Q: The target is a thiamine-binding protein domain-containing protein from Emiliania huxleyi, possibly a single domain: MSLIADIQVVPSPTGTEADCFKHVNAAIAVITASGLKHSVGALGTTVEGRADAVWRVAREAFDACLKSGAEKELMYLKLYRGDHTQPASVPKRREAPPDERPPRGRPPKGKACVPSLGRAGWVAAD

The starting binder is this antibody Fv: VH: QVQLKQSGPGLVQPSQSLSITCTVSGFSPIYLVAHWVRQSPGKGLEWLGVIFSDGEKLYNTPFTSRLSINKDNSKSQVFFKMNSLQSNDTAIYYCARAKGTETEEFDYWGQGTLVTVSA VL: DILLTQSPVILSVSPGERVSFSCRASQSVGLYLHWYQQRTNGSPRLLIKYAKELVDGIPSRFSGSGSGTDFTLSINSVESEDIADYYCQQSDDLPLTFGAGTKLELK

Where is the site?

A: It spans helical residues within Ala29–Ser34 and Asp52–Glu60, strand residues Ser2, Gly49 and Arg50, and loop residues Met1, Gly35 and Leu36. Numbering is sequential along each chain; binder residues are marked heavy or light, and unmarked ones are the target's. Every structure and outcome here is computed from models, not measured.

Q: The starting binder has no reliable placement, so no contacts can be assigned. How would heavy Gly100Asp + heavy Thr101Ser in CDR-H3, with light Leu31Glu in CDR-L1, change the interaction?

A: It is predicted to weaken it. The placement stays uncertain, so no contacts explain why. The start remains the running best.

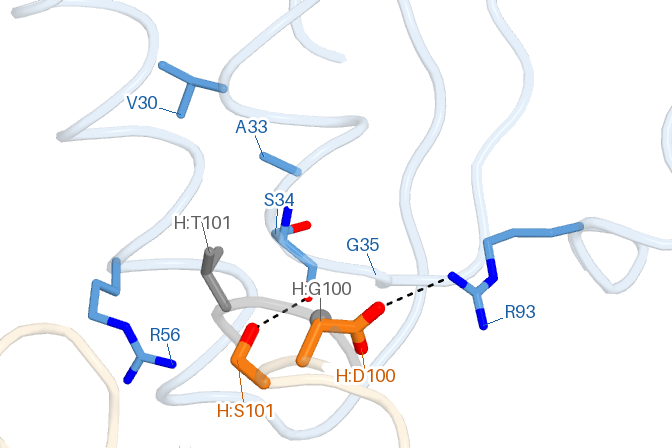
Heavy Gly100Asp + heavy Thr101Ser with Ala33, Ser34 and Gly35, showing old side chains in gray, new ones in orange and target residues in blue. Dashes in these pictures mark polar contacts in a single prediction; only those that persist from model to model count as bonds in the text.

Q: If that unplaced binder carried heavy Glu102Leu + light Leu54Ile + light Leu94Phe, in CDR-H3, L2 and L3, would binding get stronger?

A: Yes, far stronger in the prediction, and this becomes the running best. Heavy Leu102 forms a backbone hydrogen bond with Ser34 and nestles against Ser34, Ala53, Arg56 and Val57. Light Phe94 grazes Arg50 and Asp52; light Ile54 makes no lasting contact. Leucine plausibly suits that largely nonpolar patch better than a charge, though no change is isolated.

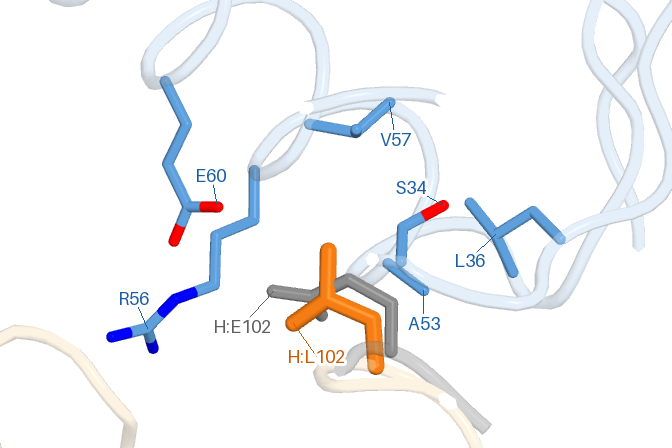
Heavy Glu102Leu with Ser34, Ala53, Arg56 and Val57.

Q: Heavy Tyr31 in CDR-H1 rests on Ala33. Heavy Asp54 in CDR-H2 salt-bridges Arg56 but lies near like-charged Glu60. Light Asp92 in CDR-L3 hydrogen-bonds to Met1's backbone. Would I regret ordering heavy Tyr31Lys + heavy Asp54Met + light Asp92His?

A: Probably; predicted binding gets worse. Light His92 keeps its bond, but heavy Lys31 loses Ala33 and heavy Met54 only brushes Lys67. The lost packing and salt bridge may both contribute.

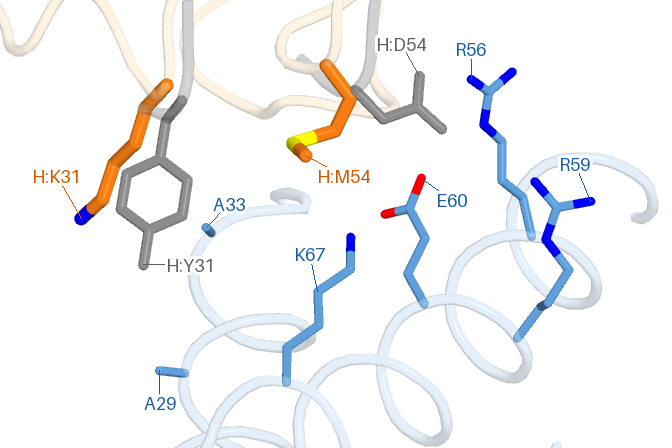
Heavy Asp54Met + heavy Tyr31Lys with Ala33, Arg56, Glu60 and Lys67.

Q: Heavy Leu102 sits between the helices, light Asp92 holds Met1, and light Phe94 skims Arg50 and Asp52. Does heavy Leu102Glu + light Asp92Tyr + light Phe94Leu improve recognition?

A: No, predicted recognition worsens sharply, leaving no dependable placement. Two changes restore starting residues, and burying glutamate beside Ala53 and Val57 is a likely cost.

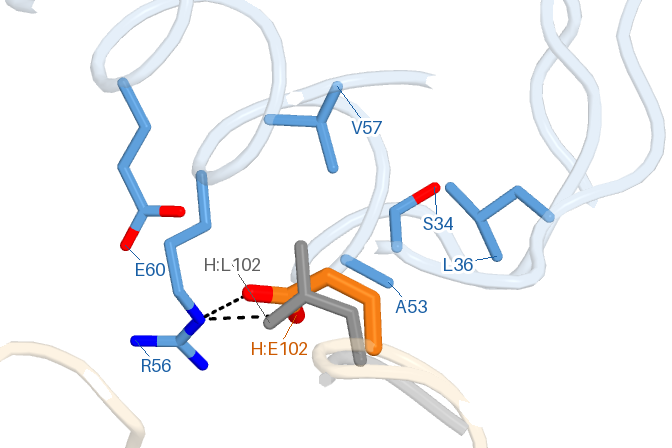
Heavy Leu102Glu with Ser34, Ala53, Arg56 and Val57.

Q: Heavy Glu56 in CDR-H2 salt-bridges Arg56 and Arg59, heavy Tyr31 meets Ala33, and heavy Leu102 spans Ser34 to Val57. Say what heavy Tyr31Leu + heavy Glu56Ile + heavy Leu102Ala does.

A: It loosens the modelled interaction. Heavy Leu31 still meets Ala33. Heavy Ala102 keeps the backbone bond but reaches only Ser34 and Leu36. Heavy Ile56 loses both arginines, and heavy Asp54 also loses its bridge, so the hold on that helix probably suffers.

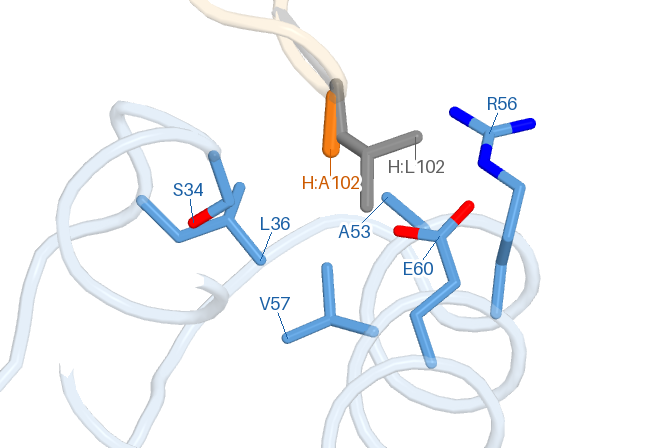
Heavy Leu102Ala with Ser34, Leu36, Ala53, Arg56 and Val57.

Q: In CDR-H2, heavy Phe52 lies against Arg56, while heavy Leu58 has no stable contact. How would heavy Phe52Trp + heavy Leu58Thr change the interaction?

A: It likely wouldn't change predicted binding, so the running best stands. Heavy Trp52 also lies against Arg56, and heavy Thr58 stays uninvolved. Either ring seems able to cover the arginine.

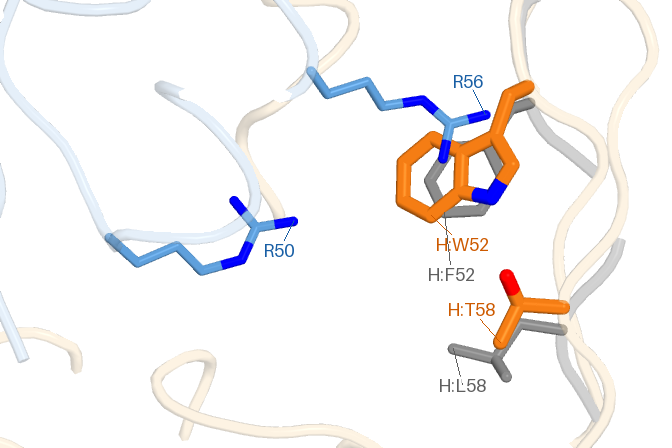
Heavy Phe52Trp + heavy Leu58Thr with Arg50 and Arg56.

Q: Light Ser91 in CDR-L3 bonds to Arg50 through its backbone, and heavy Leu102 contacts both helices. With heavy Leu102Gly + light Ser91Trp, would binding get stronger?

A: No, it is expected to weaken greatly. Light Trp91 keeps its bond, but heavy Gly102 merely grazes Leu36, Arg50 and Ala53, and heavy Thr101 lets go of Ala33. New contacts, heavy Ser53 with Glu60 and light Tyr50 with Lys37, don't compensate. Flexible glycine, lacking a side chain, probably unseats CDR-H3.

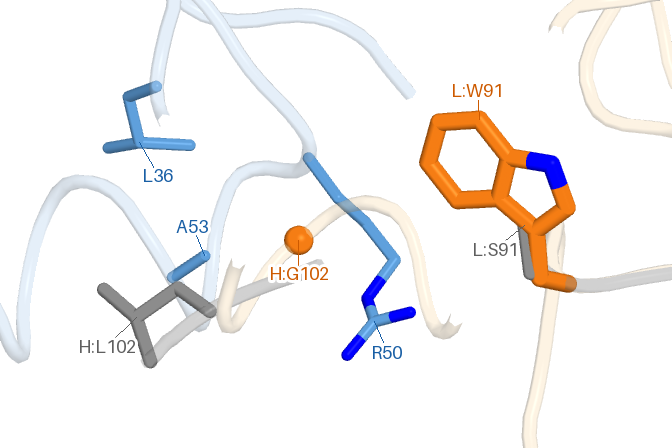
Heavy Leu102Gly + light Ser91Trp with Leu36, Arg50 and Ala53, the old binder laid onto the new pose.

Q: Heavy Asp54 pairs with Arg56, heavy Gly100 skims Ala33 through Gly35, and light Ser91 bonds to Arg50. Would I regret ordering heavy Asp54Glu + heavy Gly100Lys + light Ser91Thr?

A: Probably; predicted binding gets much worse, and the binder no longer settles convincingly. Lysine might crowd the helix end, but there are no contacts to confirm that.

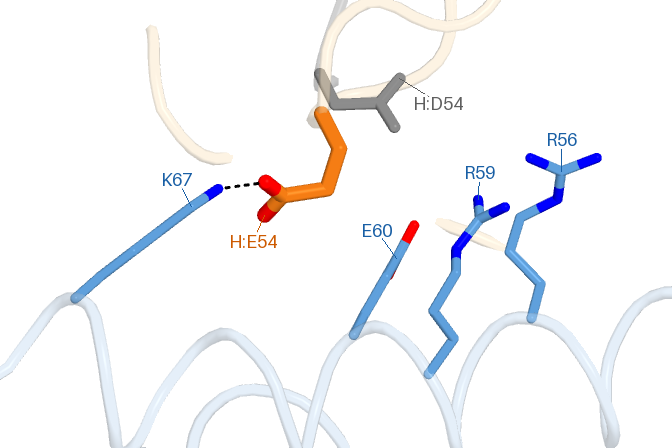
Heavy Asp54Glu with Arg56, Arg59, Glu60 and Lys67.

Q: Heavy Thr101 leans on Ala33 and makes backbone bonds with Ala33 and Ser34; light Phe94 grazes Arg50 and Asp52. Does heavy Thr101Tyr + light Phe94Asp improve recognition?

A: No, modelled recognition falls steeply, with no trustworthy placement. A bulky ring could disrupt the close backbone pairing, or aspartate could repel Asp52.

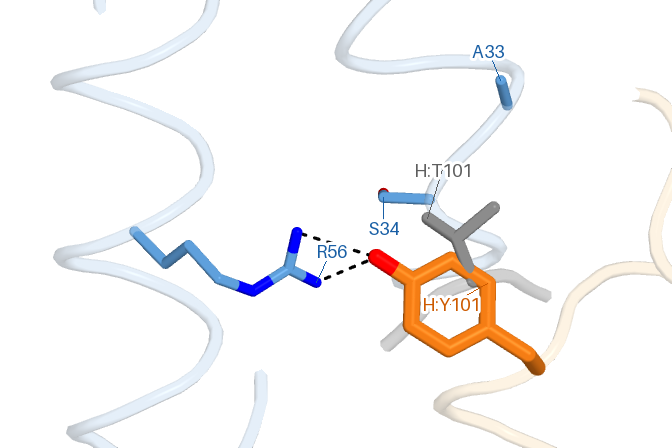
Heavy Thr101Tyr with Ala33, Ser34 and Arg56.

Q: Beside heavy Leu102 and its helical patch, heavy Thr103 rests on Gly35. Light Tyr32 in CDR-L1 covers Gly49 and Arg50, hydrogen-bonding to Ser2 and Arg50's backbone. Say what heavy Leu102Thr + heavy Thr103Leu + light Tyr32Trp does.

A: It greatly loosens the predicted interaction, and the pose becomes uncertain. Threonine is shorter and more polar than leucine, and tryptophan lacks tyrosine's hydroxyl; either could matter.

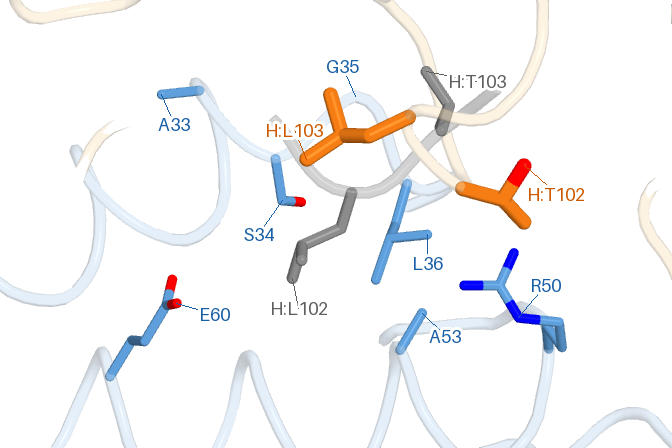
Heavy Leu102Thr + heavy Thr103Leu with Ser34, Gly35, Leu36 and Ala53, the variant laid onto the earlier design's pose.

Q: Heavy Glu104 in CDR-H3 salt-bridges Arg50, heavy Thr101 pairs with Ala33 and Ser34, and light Asp92 holds Met1. How would heavy Thr101Gln + heavy Glu104Tyr + light Asp92Asn change the interaction?

A: It would weaken it greatly, by the prediction, leaving no clear placement. Tyrosine cannot balance Arg50's charge, and glutamine may disturb the backbone pairing.

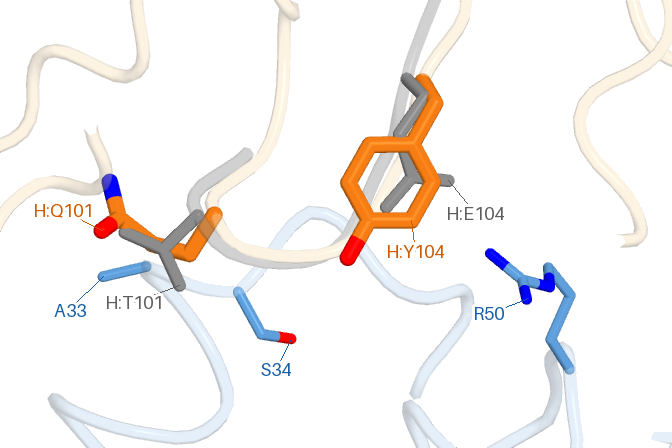
Heavy Thr101Gln + heavy Glu104Tyr with Ala33, Ser34 and Arg50.

Q: Heavy Phe52 and heavy Asp54 engage Arg56, and heavy Glu104 engages Arg50. With heavy Phe52Tyr + heavy Asp54Glu + heavy Glu104Tyr, would binding get stronger?

A: No, predicted binding is far weaker, and the pose shifts. Heavy Tyr52 stays on Arg56, but heavy Glu54 pairs with Lys67 instead, heavy Tyr104 only rests against Arg50, and light Tyr32 leaves Gly49. Giving up two arginine salt bridges is a plausible cause.

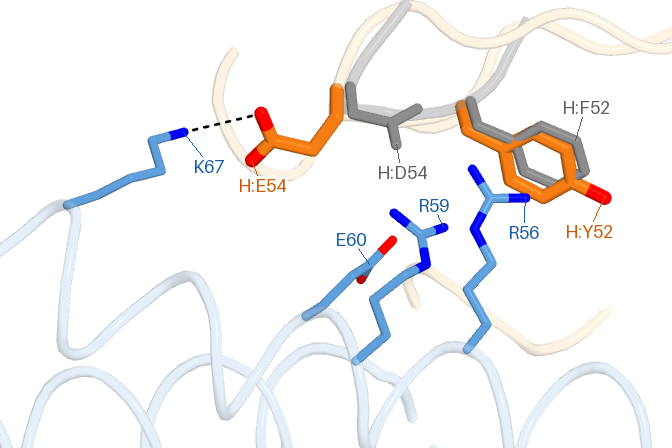
Heavy Asp54Glu + heavy Phe52Tyr with Arg56, Arg59, Glu60 and Lys67.

Q: Heavy Tyr31 touches Ala33, heavy Leu102 sits between the helices, and light Ser91 bonds to Arg50. Would I regret ordering heavy Tyr31Gln + heavy Leu102Val + light Ser91Arg?

A: Probably; expected binding is much worse, without a credible pose. Valine may be too short for the patch, and the added arginine may repel Arg50.

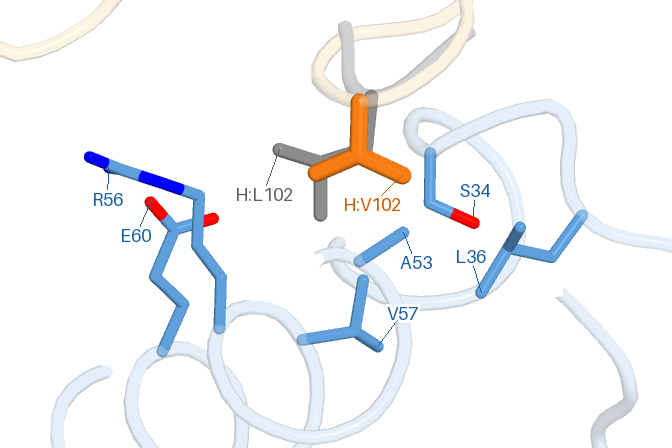
Heavy Leu102Val with Ser34, Ala53, Arg56 and Val57.

Q: Heavy Asp107 in CDR-H3 has no lasting target contact, and light Glu53 in CDR-L2 just brushes Lys37. Does heavy Asp107Leu + light Glu53Gln improve recognition?

A: Yes, predicted recognition improves, and both changes join the running best. Neither new residue steadily touches the target, so their contacts don't explain the gain. An indirect effect on loop shape or overall charge is possible.

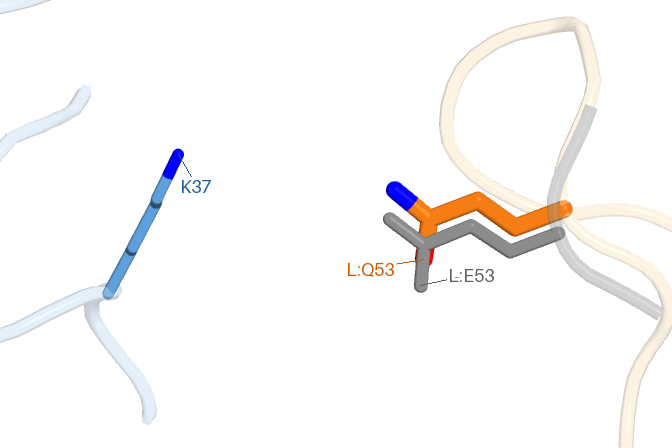
Light Glu53Gln with Lys37.

Q: In this running best, heavy Phe52 covers Arg56, heavy Leu102 meets Ser34, Arg56 and Val57, and light Asp92 holds Met1. Say what heavy Phe52Ile + heavy Leu102Ile + light Asp92Glu does.

A: It loosens the computed interaction. Heavy Ile52 and light Glu92 keep their partners. Heavy Ile102 retains its backbone bond and trades Val57 for Leu36 and Ala53, while heavy Thr101 gains a bond to Ala33's backbone. The contacts offer no clear explanation, though leucine's shape or the lost ring may matter.

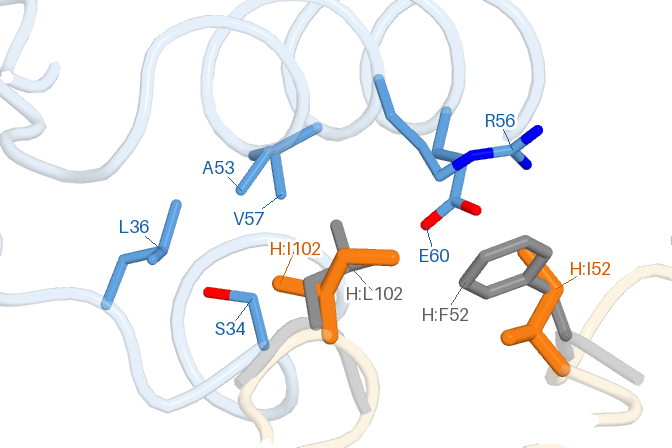
Heavy Leu102Ile + heavy Phe52Ile with Ser34, Leu36, Ala53, Arg56 and Val57.

Q: Heavy Glu56 bridges Arg56 and Arg59, heavy Glu104 bridges Arg50, and light Phe94 now lies against Arg50. How would heavy Glu56Leu + heavy Glu104Ser + light Phe94Leu change the interaction?

A: It is predicted to weaken it. Heavy Leu56 rests on Arg56, heavy Ser104 hydrogen-bonds to Arg50, and light Leu94 still touches Arg50. Light Asp92 gains a backbone bond with Met1, but heavy Asp54 loses its bridge, now to Arg59, and light Tyr32 loses both hydrogen bonds. Neutral contacts seem poor substitutes for charge pairing here.

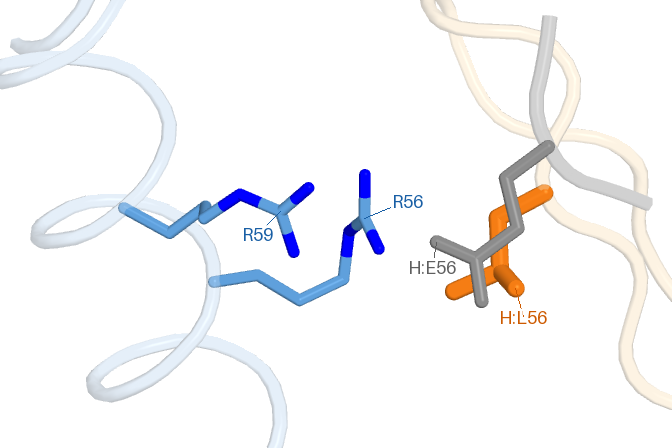
Heavy Glu56Leu with Arg56 and Arg59.

Q: Heavy Tyr31 touches Ala33, heavy Asp54 bridges Arg59 close to Glu60, and light Gly30 in CDR-L1 has no steady partner. With heavy Tyr31Phe + heavy Asp54Asn + light Gly30Asp, would binding get stronger?

A: Yes, predicted binding strengthens, making this the running best. Heavy Phe31 spreads over nonpolar Ala29, Val30 and Ala33, and light Asp30 hydrogen-bonds to Ser2. Heavy Asn54 gives up the bridge and rests against Glu60, plausibly relieving repulsion while staying compact. Any of the three could contribute.

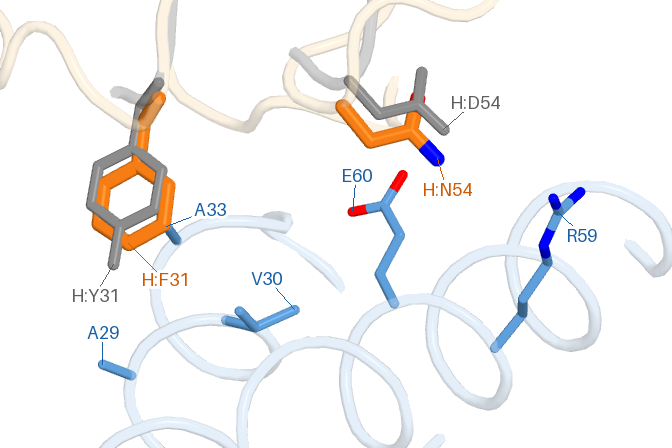
Heavy Tyr31Phe + heavy Asp54Asn with Ala29, Val30, Ala33, Arg59 and Glu60.

Q: Which design is best overall?

A: That last variant, with a confidently modelled interface and far better predicted binding than the start: VH: QVQLKQSGPGLVQPSQSLSITCTVSGFSPIFLVAHWVRQSPGKGLEWLGVIFSNGEKLYNTPFTSRLSINKDNSKSQVFFKMNSLQSNDTAIYYCARAKGTLTEEFLYWGQGTLVTVSA VL: DILLTQSPVILSVSPGERVSFSCRASQSVDLYLHWYQQRTNGSPRLLIKYAKQIVDGIPSRFSGSGSGTDFTLSINSVESEDIADYYCQQSDDFPLTFGAGTKLELK

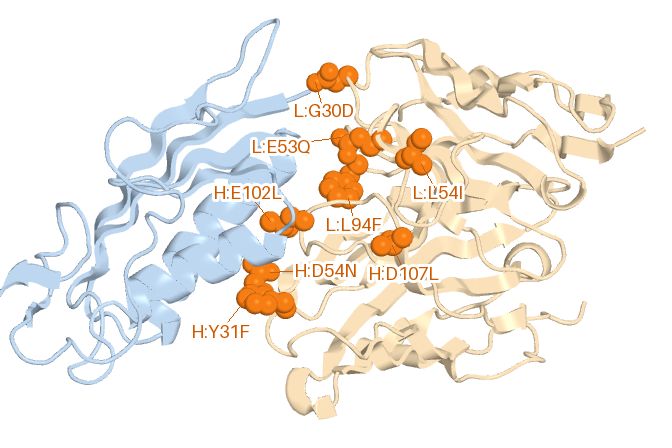
The whole final complex, with the target pale blue, the binder pale orange and side chains that differ from the start as orange spheres.

Q: What does this target want from a binder?

A: The predictions favor a CDR-H3 fitted closely to Ala33–Gly35, with compact heavy Thr101 and heavy Thr103 flanking heavy Leu102, which reaches Arg56 and Val57. They favor acids facing the arginines: heavy Glu56 for Arg56 and Arg59, and heavy Glu104 for Arg50. Beside Glu60, small, neutral heavy Asn54 fits.

Rings suit the packing positions: heavy Phe31 over Ala29, Val30 and Ala33, heavy Phe52 or tryptophan on Arg56, and light Phe94 on Arg50 and Asp52. Hydrogen bonds complete the interface, from light Asp30 and light Tyr32 to Ser2, light Asp92 to Met1, and light Tyr32 and light Ser91 to Arg50.

The predictions disfavor replacing heavy Leu102, even with isoleucine, enlarging heavy Thr101, lengthening heavy position 54, or removing either arginine-facing glutamate. Since changes always come in groups, each single-position preference remains an inference.